# Fitting a minibinder to a Streptomyces peptidoglycan-binding protein

A protein surface with little exposed hydrocarbon and plenty of charge is awkward to bind. A partner has to cover the small nonpolar patch without stranding the charged groups around it away from water. This site, on a peptidoglycan-binding domain-containing protein from Streptomyces, posed that problem, with alanines and valines set among aspartates, glutamates and arginines.

The target sequence: MNTGLGPAGSVDDAPVLARGDRGNNVLDLQRRLRTAGIGTAPLDGVYGQPTEAAVQNYQALRGIRTDPSGVYGPDTRAVLEAET

The starting binder, a helical design of 72 residues: SLSEAQLQEIARRTRKRAEKMTIPQLARTVDTIVGKAKEAKREGDTDAHQMYLQMLITTLEVLKEARAAAAQ

In silico complex, binder last:
């Protein structure tokens, strides 16, 4: 899958985030998860087990099955960014 | 907000349309739906926003299936 074929604009260049990642991209994810109703998402900029679980919960909440469970991939990002 | 039954019907209709599309058509449809979801959110149209989110999720499923089929 070419990253240029994903959702419109800058989303195509956004990284996949997963366990072990950290930084401002992870903090942005955590903020969006809370906005979307995942109140257990931490706000520490660290993609540890609690963030992985929060992404799993979001994917289950929305019925997203097209990214690996607990991985913030392009499909999960597209849906989360479309609602936040 | 839309009921579970309404979202299930949206998903069903979306899948029926999406299954007739090529991979390039599906990708463009994803982009269009994202734009519409964001527009509905900006306008405060909660039902439309919820509908477009369900359409997006379902279209992404069909796109993944189509790509998997093409890879075989």
């Amino acid at each position: 899958m070419n990253t240029g074929l994903g959702p419109a604009g800058s989303v195509d260049d956004a990284p996949v985030l997963a366990r072990g990642d950290r930084g401002n991209n992870v903090l942005d994810l955590q903020r969006r998860l809370r906005t979307a109703g995942i109140g257990t998402a931490p706000l520490d900029g660290v993609y540890g087990q609690p963030t992985e679980a929060a992404v799993q919960n979001y994917q289950a909440l929305r019925g997203i099955r097209t990214d690996p469970s607990g991985v913030y991939g392009p499909d999960t990002r597209a849906v989360l960014e479309a609602e936040t | 907000s839309l009921s579970e039954a309404q979202l299930q019907e949206i998903a069903r209709r979306t899948r029926k349309r999406a299954e007739k599309m090529t991979i390039p058509q599906l990708a463009r449809t994803v982009d269009t739906i994202v734009g519409k979801a964001k527009e509905a959110k900006r306008e405060g149209d909660t039902d439309a926003h919820q509908m477009y989110l369900q359409m997006l999720i379902t279209t992404l499923e069909v796109l993944k299936e189509a790509r998997a089929a093409a890879a075989q």

All structures and outcomes here came from computation, and none was confirmed by experiment.

In the starting model, the binder's third helix laid L53, L56, I57 and L60 along a target helix bearing D75, V79, A82 and E83. At one end, binder H49 joined K38 and K41 from the second helix around the target's C-terminus. At the other, binder E61 and K64 met a target loop at R65 and T66. Each variant was built on the best design so far and compared with it, and every swap was in the binder.

## Around the target's C-terminal helix

The first variant combined H49N and I57Y on the third helix and was predicted to bind far worse. Binder H49 had hydrogen-bonded to the backbone of target A82, while I57 had rested against target R62 and V79. The variant could not be placed reliably on the target. Tyrosine may have been too bulky, but the swaps were not separated.

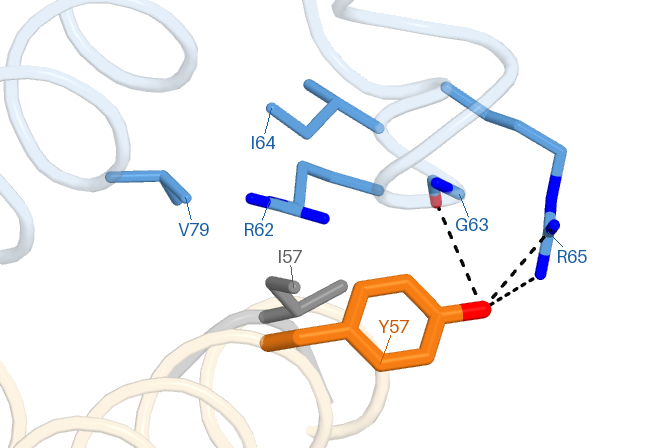
I57Y near target R62 and V79, with the old side chain in gray, the new one in orange and target residues in blue. The close-ups each come from a single predicted structure, whose polar contacts are dashed; the description keeps to bonds found in a majority of the models.

A27I with H49Y was strongly disfavored by the calculation. Binder A27, on the second helix, had no lasting target contact, so suspicion fell on tyrosine disturbing the hydrogen bond to target A82. No dependable complex emerged to confirm that.

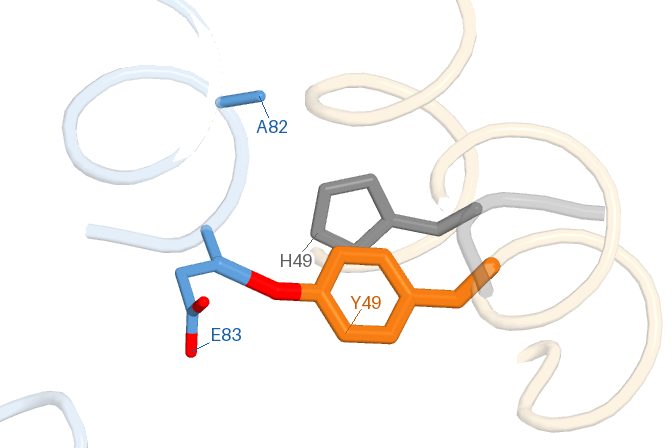
H49Y beside target A82 and E83.

Pairing D31N with L56M gave a design predicted to bind worse. Binder D31, on the second helix, had made no steady contact, whereas L56 had leaned on target V79. Flexible methionine may have fitted less snugly, though the binding geometry was uncertain.

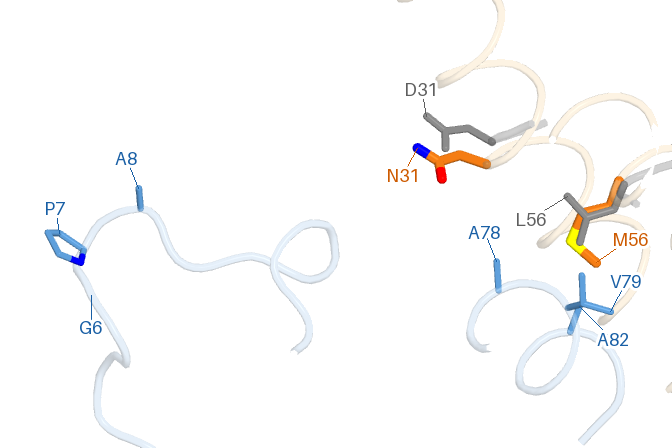
L56M and D31N, with target G6 to A8, A78, V79 and A82.

K38L plus L56F was predicted to bind much worse. The original side chains had lain against target A82 and V79, respectively. Extra hydrophobic material beside these nonpolar residues yielded no convincing complex, perhaps because its shape was unsuitable.

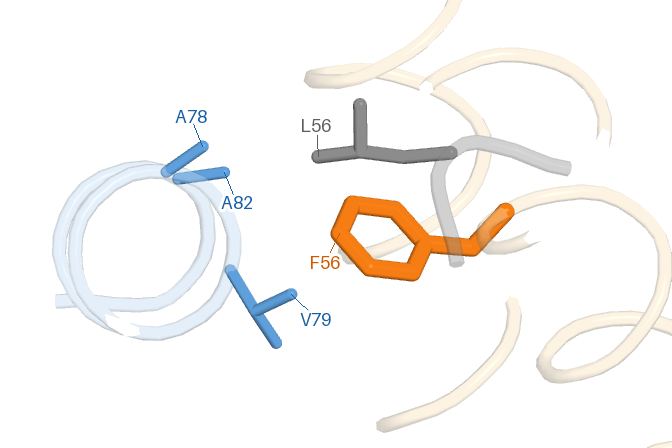
L56F near target A78, V79 and A82.

## The rim, the loop and the aspartates

D31V alone was disfavored by the calculation. Where aspartate had no regular partner, valine just grazed target L5 and G9. Such faint contact may not have repaid putting a nonpolar, beta-branched residue on a helix surface.

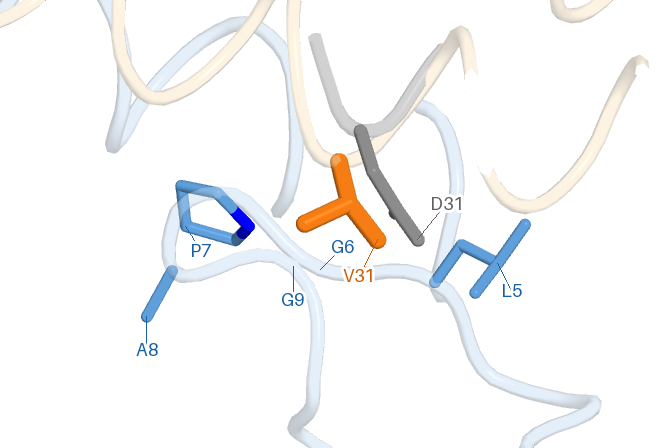
D31V beside the target stretch from L5 to G9.

T29S together with K64H was predicted to bind better, and both swaps were carried forward. Binder position 29, on the second helix, had no steady contact before or after. H64 stayed against target T66 but lacked lysine's hydrogen bond to its backbone, and binder E61 also loosened from T66. These contacts did not explain the gain.

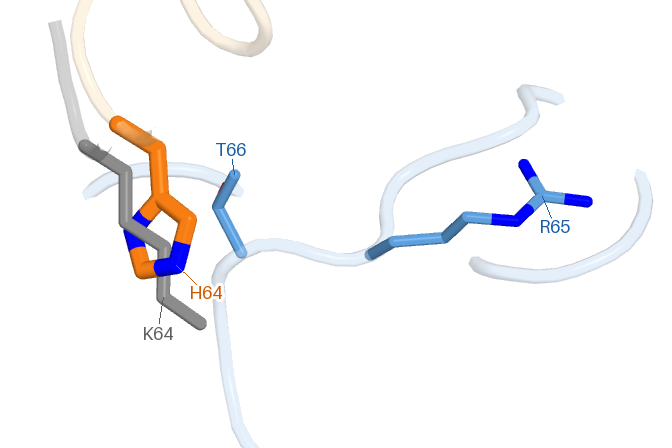
K64H next to target R65 and T66.

L60R alone was predicted to bind worse than the new best design so far. Leucine had rested on target D75, while arginine formed salt bridges to target D12 and D75 and touched A78. Binder R67 also paired with target D12. However, the binder shifted, and its H49 lost the hydrogen bond to target A82 as its K41 left target T84. Those losses may have outweighed the new charge pairs.

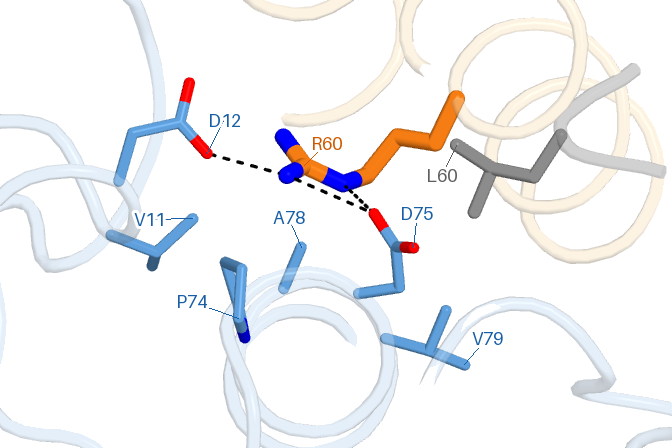
L60R among target V11, D12, D75 and A78.

## The second helix and the nonpolar center

The calculation strongly disfavored A37E with K41A. Binder A37 had only brushed target A82, and K41 had lain along target E83 and T84. No reliable arrangement was found. Adding an acid and removing a base near the target's acidic end plausibly caused repulsion.

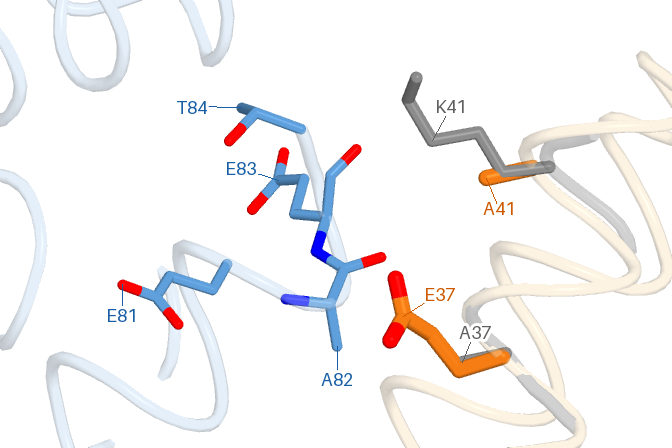
K41A and A37E overlaid on the earlier design's pose, beside target E81 to T84.

K38I and L56V together were predicted to bind far worse. Binder K38 by now only skimmed target E81 and A82, and isoleucine merely skimmed A82. Valine at position 56 scarcely reached target V79, although binder L53 gained contact there. The shorter side chain may have left the center underfilled.

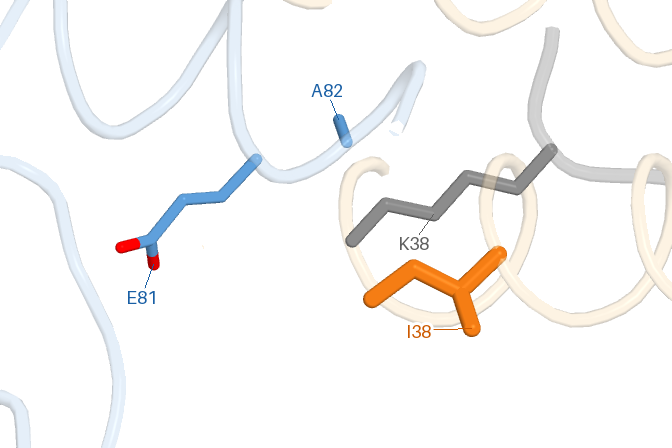
K38I near target E81 and A82.

A variant carrying K41L and H49R was heavily disfavored, with no trustworthy placement on the target. Both original residues had touched target E83, and histidine had supplied the hydrogen bond to target A82. Arginine's greater reach may have spoiled that geometry, though losing lysine could also have mattered.

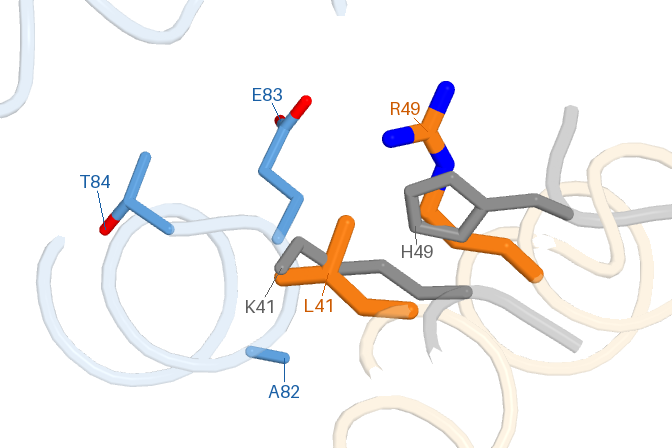
K41L and H49R around target A82, E83 and T84.

Combining L56V with E61T led to worse predicted binding. Valine again largely gave up leucine's contact with target V79. Binder E61 had lightly touched target G63, R65 and T66, and threonine kept only the faint contacts with G63 and T66. Either looser packing or losing an acid near arginine could have been responsible.

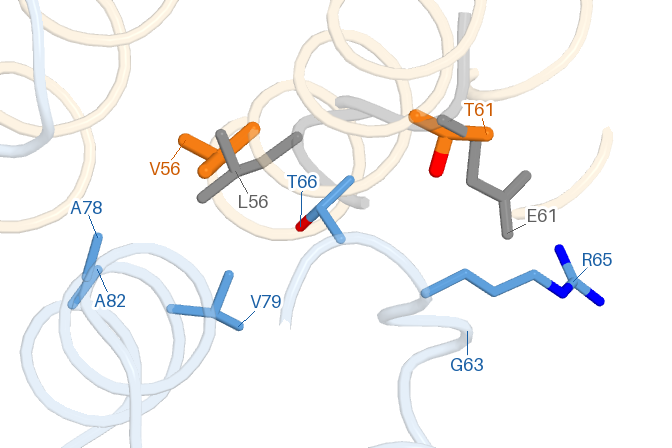
L56V and E61T, with target G63, R65, T66 and V79.

L53F with L60E was predicted to bind much worse. Binder L53 had covered target A82 and E83, and L60 had met target D75. The variant's position was unresolved, but a ring might have crowded the first spot, and glutamate would have brought like charges together at the second.

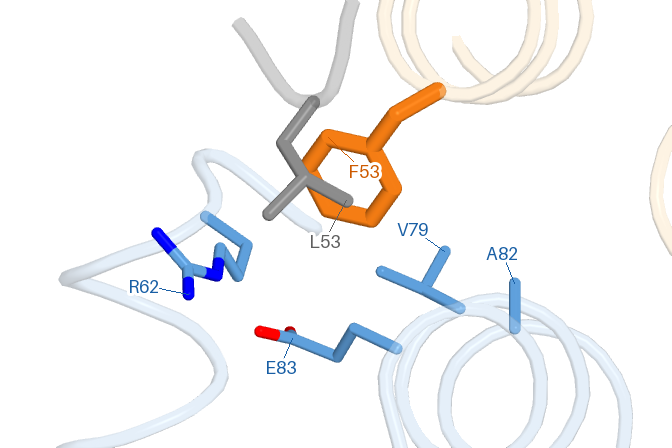
L53F among target R62, V79, A82 and E83.

On its own, D31R was disfavored by the calculation. Neither side chain held a steady contact with the target, so the contacts offered no explanation.

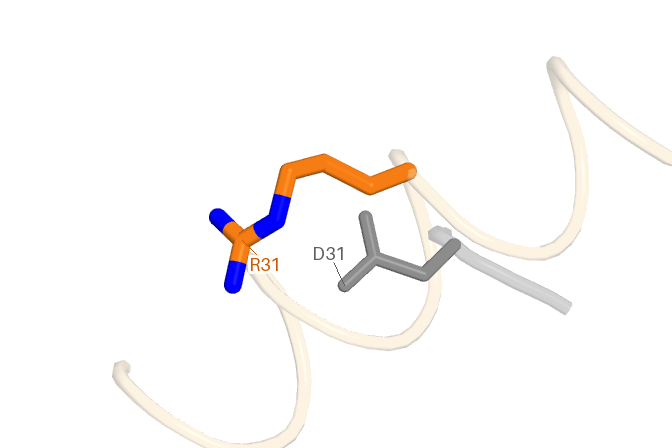
D31R, with no target residue close enough to draw.

For K38Y plus L53R, predicted binding was far worse. Binder K38 had been marginal, but L53 had sat directly on target A82 and E83. Burying a charge there could have been costly, although no credible complex was available to show it.

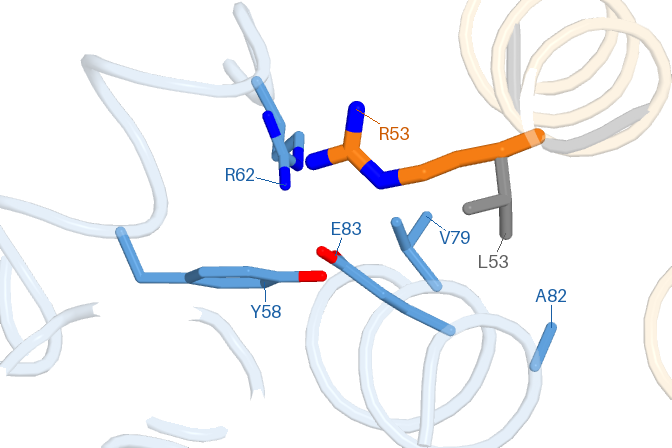
L53R overlaid on the earlier design's pose, near target R62, V79, A82 and E83.

The single swap V34I was favored by the calculation and joined the best design so far. Valine, on the second helix, had made no consistent contact, while isoleucine, one carbon larger, just reached target A78. Binder H64 also gained a hydrogen bond to target D75. The added carbon may have helped the helices settle against the target.

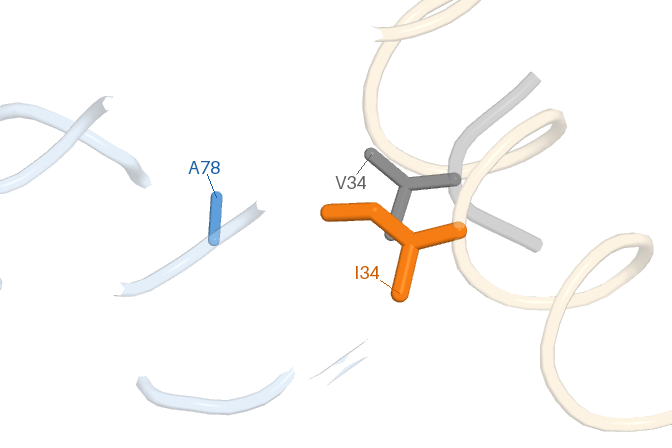
V34I beside target A78.

## The polar ends of the interface

K41H with I57S was predicted to bind far worse. These swaps replaced the lysine lying on target E83 and T84 and the isoleucine lying on target R62 and V79, and the binder found no well-defined seat. Reduced positive charge and lost nonpolar bulk were both plausible causes.

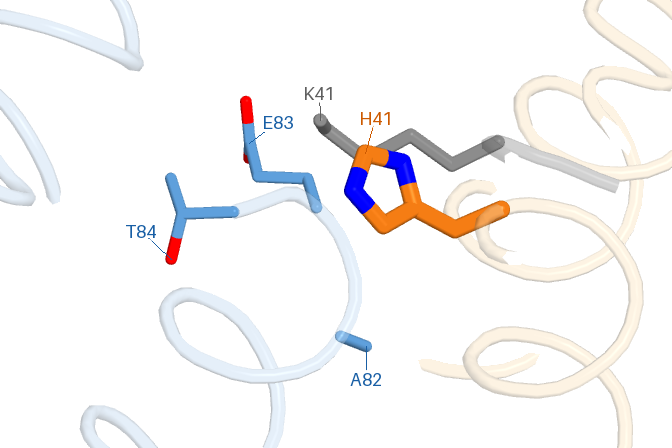
K41H near target A82, E83 and T84.

A5K with D31R left predicted binding about the same, and neither was kept. Binder position 5, on the first helix, and position 31 lacked steady contacts before and after, while binder H64 lost its hydrogen bond to target D75. The contacts did not reveal why this pair was tolerated when D31R alone had been disfavored in the earlier design.

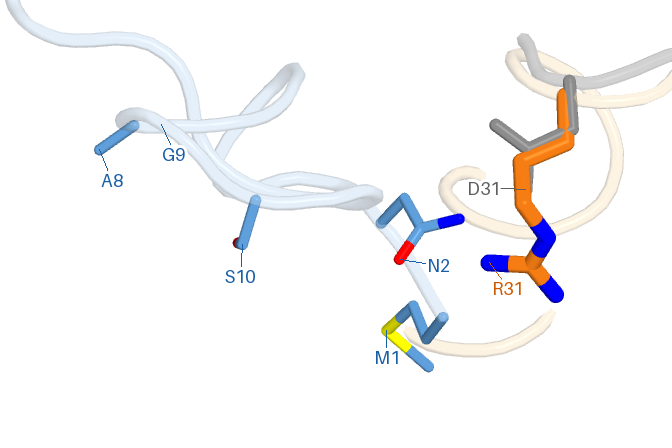
D31R with target M1, N2, A8, G9 and S10.

H49N combined with L60R was predicted to bind far better, and both were carried forward. Asparagine preserved histidine's hydrogen bond to the backbone of target A82 and its contact with target E83. Where leucine had simply rested on target D75, arginine formed salt bridges to target D12 and D75 and lay against V11. The center tightened too: binder L53 gained target V79, binder L56 gained target A78, and binder I57 gained target I64, though binder K41 let go of target T84.

Both swaps had appeared in disfavored variants, H49N with I57Y and L60R alone. Perhaps the smaller asparagine let arginine reach the aspartates without breaking the hydrogen bond at the other end. V34I was also present by now, so it could have contributed to the difference.

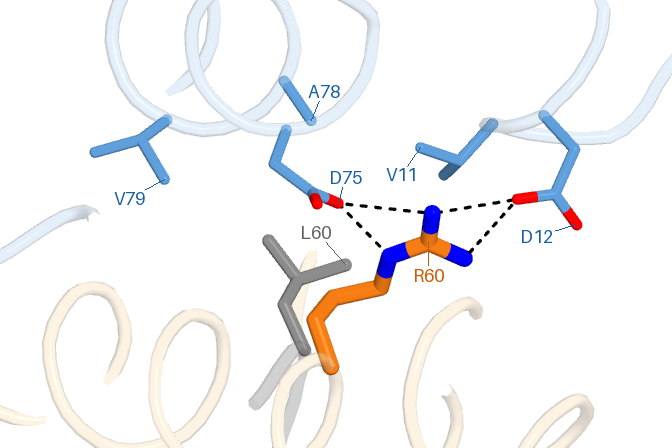
L60R with target V11, D12, D75, A78 and V79.

N49D was strongly disfavored by the calculation. Aspartate lost asparagine's contacts with target A82 and E83, while binder I57 parted from target I64 and binder R60 from target V11. The two side chains are nearly identical in shape, but aspartate cannot donate a hydrogen bond to a backbone carbonyl, and its charge probably repelled target E83.

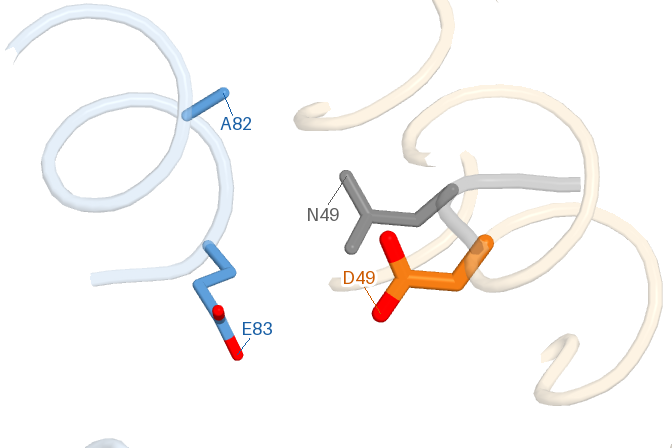
N49D beside target A82 and E83.

## The whole interface

The best design overall carried T29S, V34I, H49N, L60R and K64H. It was predicted to bind far better than the start, with a confidently modelled interface.

Its sequence: SLSEAQLQEIARRTRKRAEKMTIPQLARSVDTIIGKAKEAKREGDTDANQMYLQMLITTREVLHEARAAAAQ

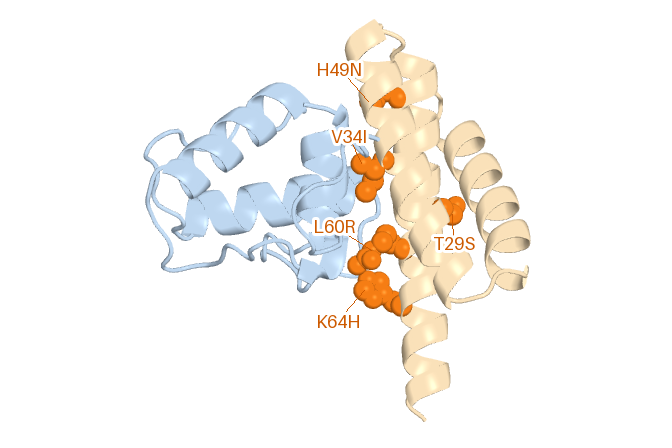
The final complex, with the target in pale blue, the binder in pale orange and side chains that differ from the start as orange spheres.

The predictions favored an aliphatic center, with binder L53, L56 and I57 around target V79 and binder I34 just reaching target A78. Variants that made positions 53, 56 or 57 aromatic, shorter or polar all fared worse, although each carried a second swap.

Around that center, they favored matched polar groups. At the target's C-terminus, this meant a neutral hydrogen-bond donor at binder position 49 and lysine at 41. At the other end, binder R60, in the company of N49 and I34, bridged target D12 and D75, supported by binder R67 and H64, while binder E61 paired with target R65. The calculations argued against an acid at binder position 49 and, less directly, at 37 or 60, and against gaining salt bridges at the expense of the hydrogen bond to target A82.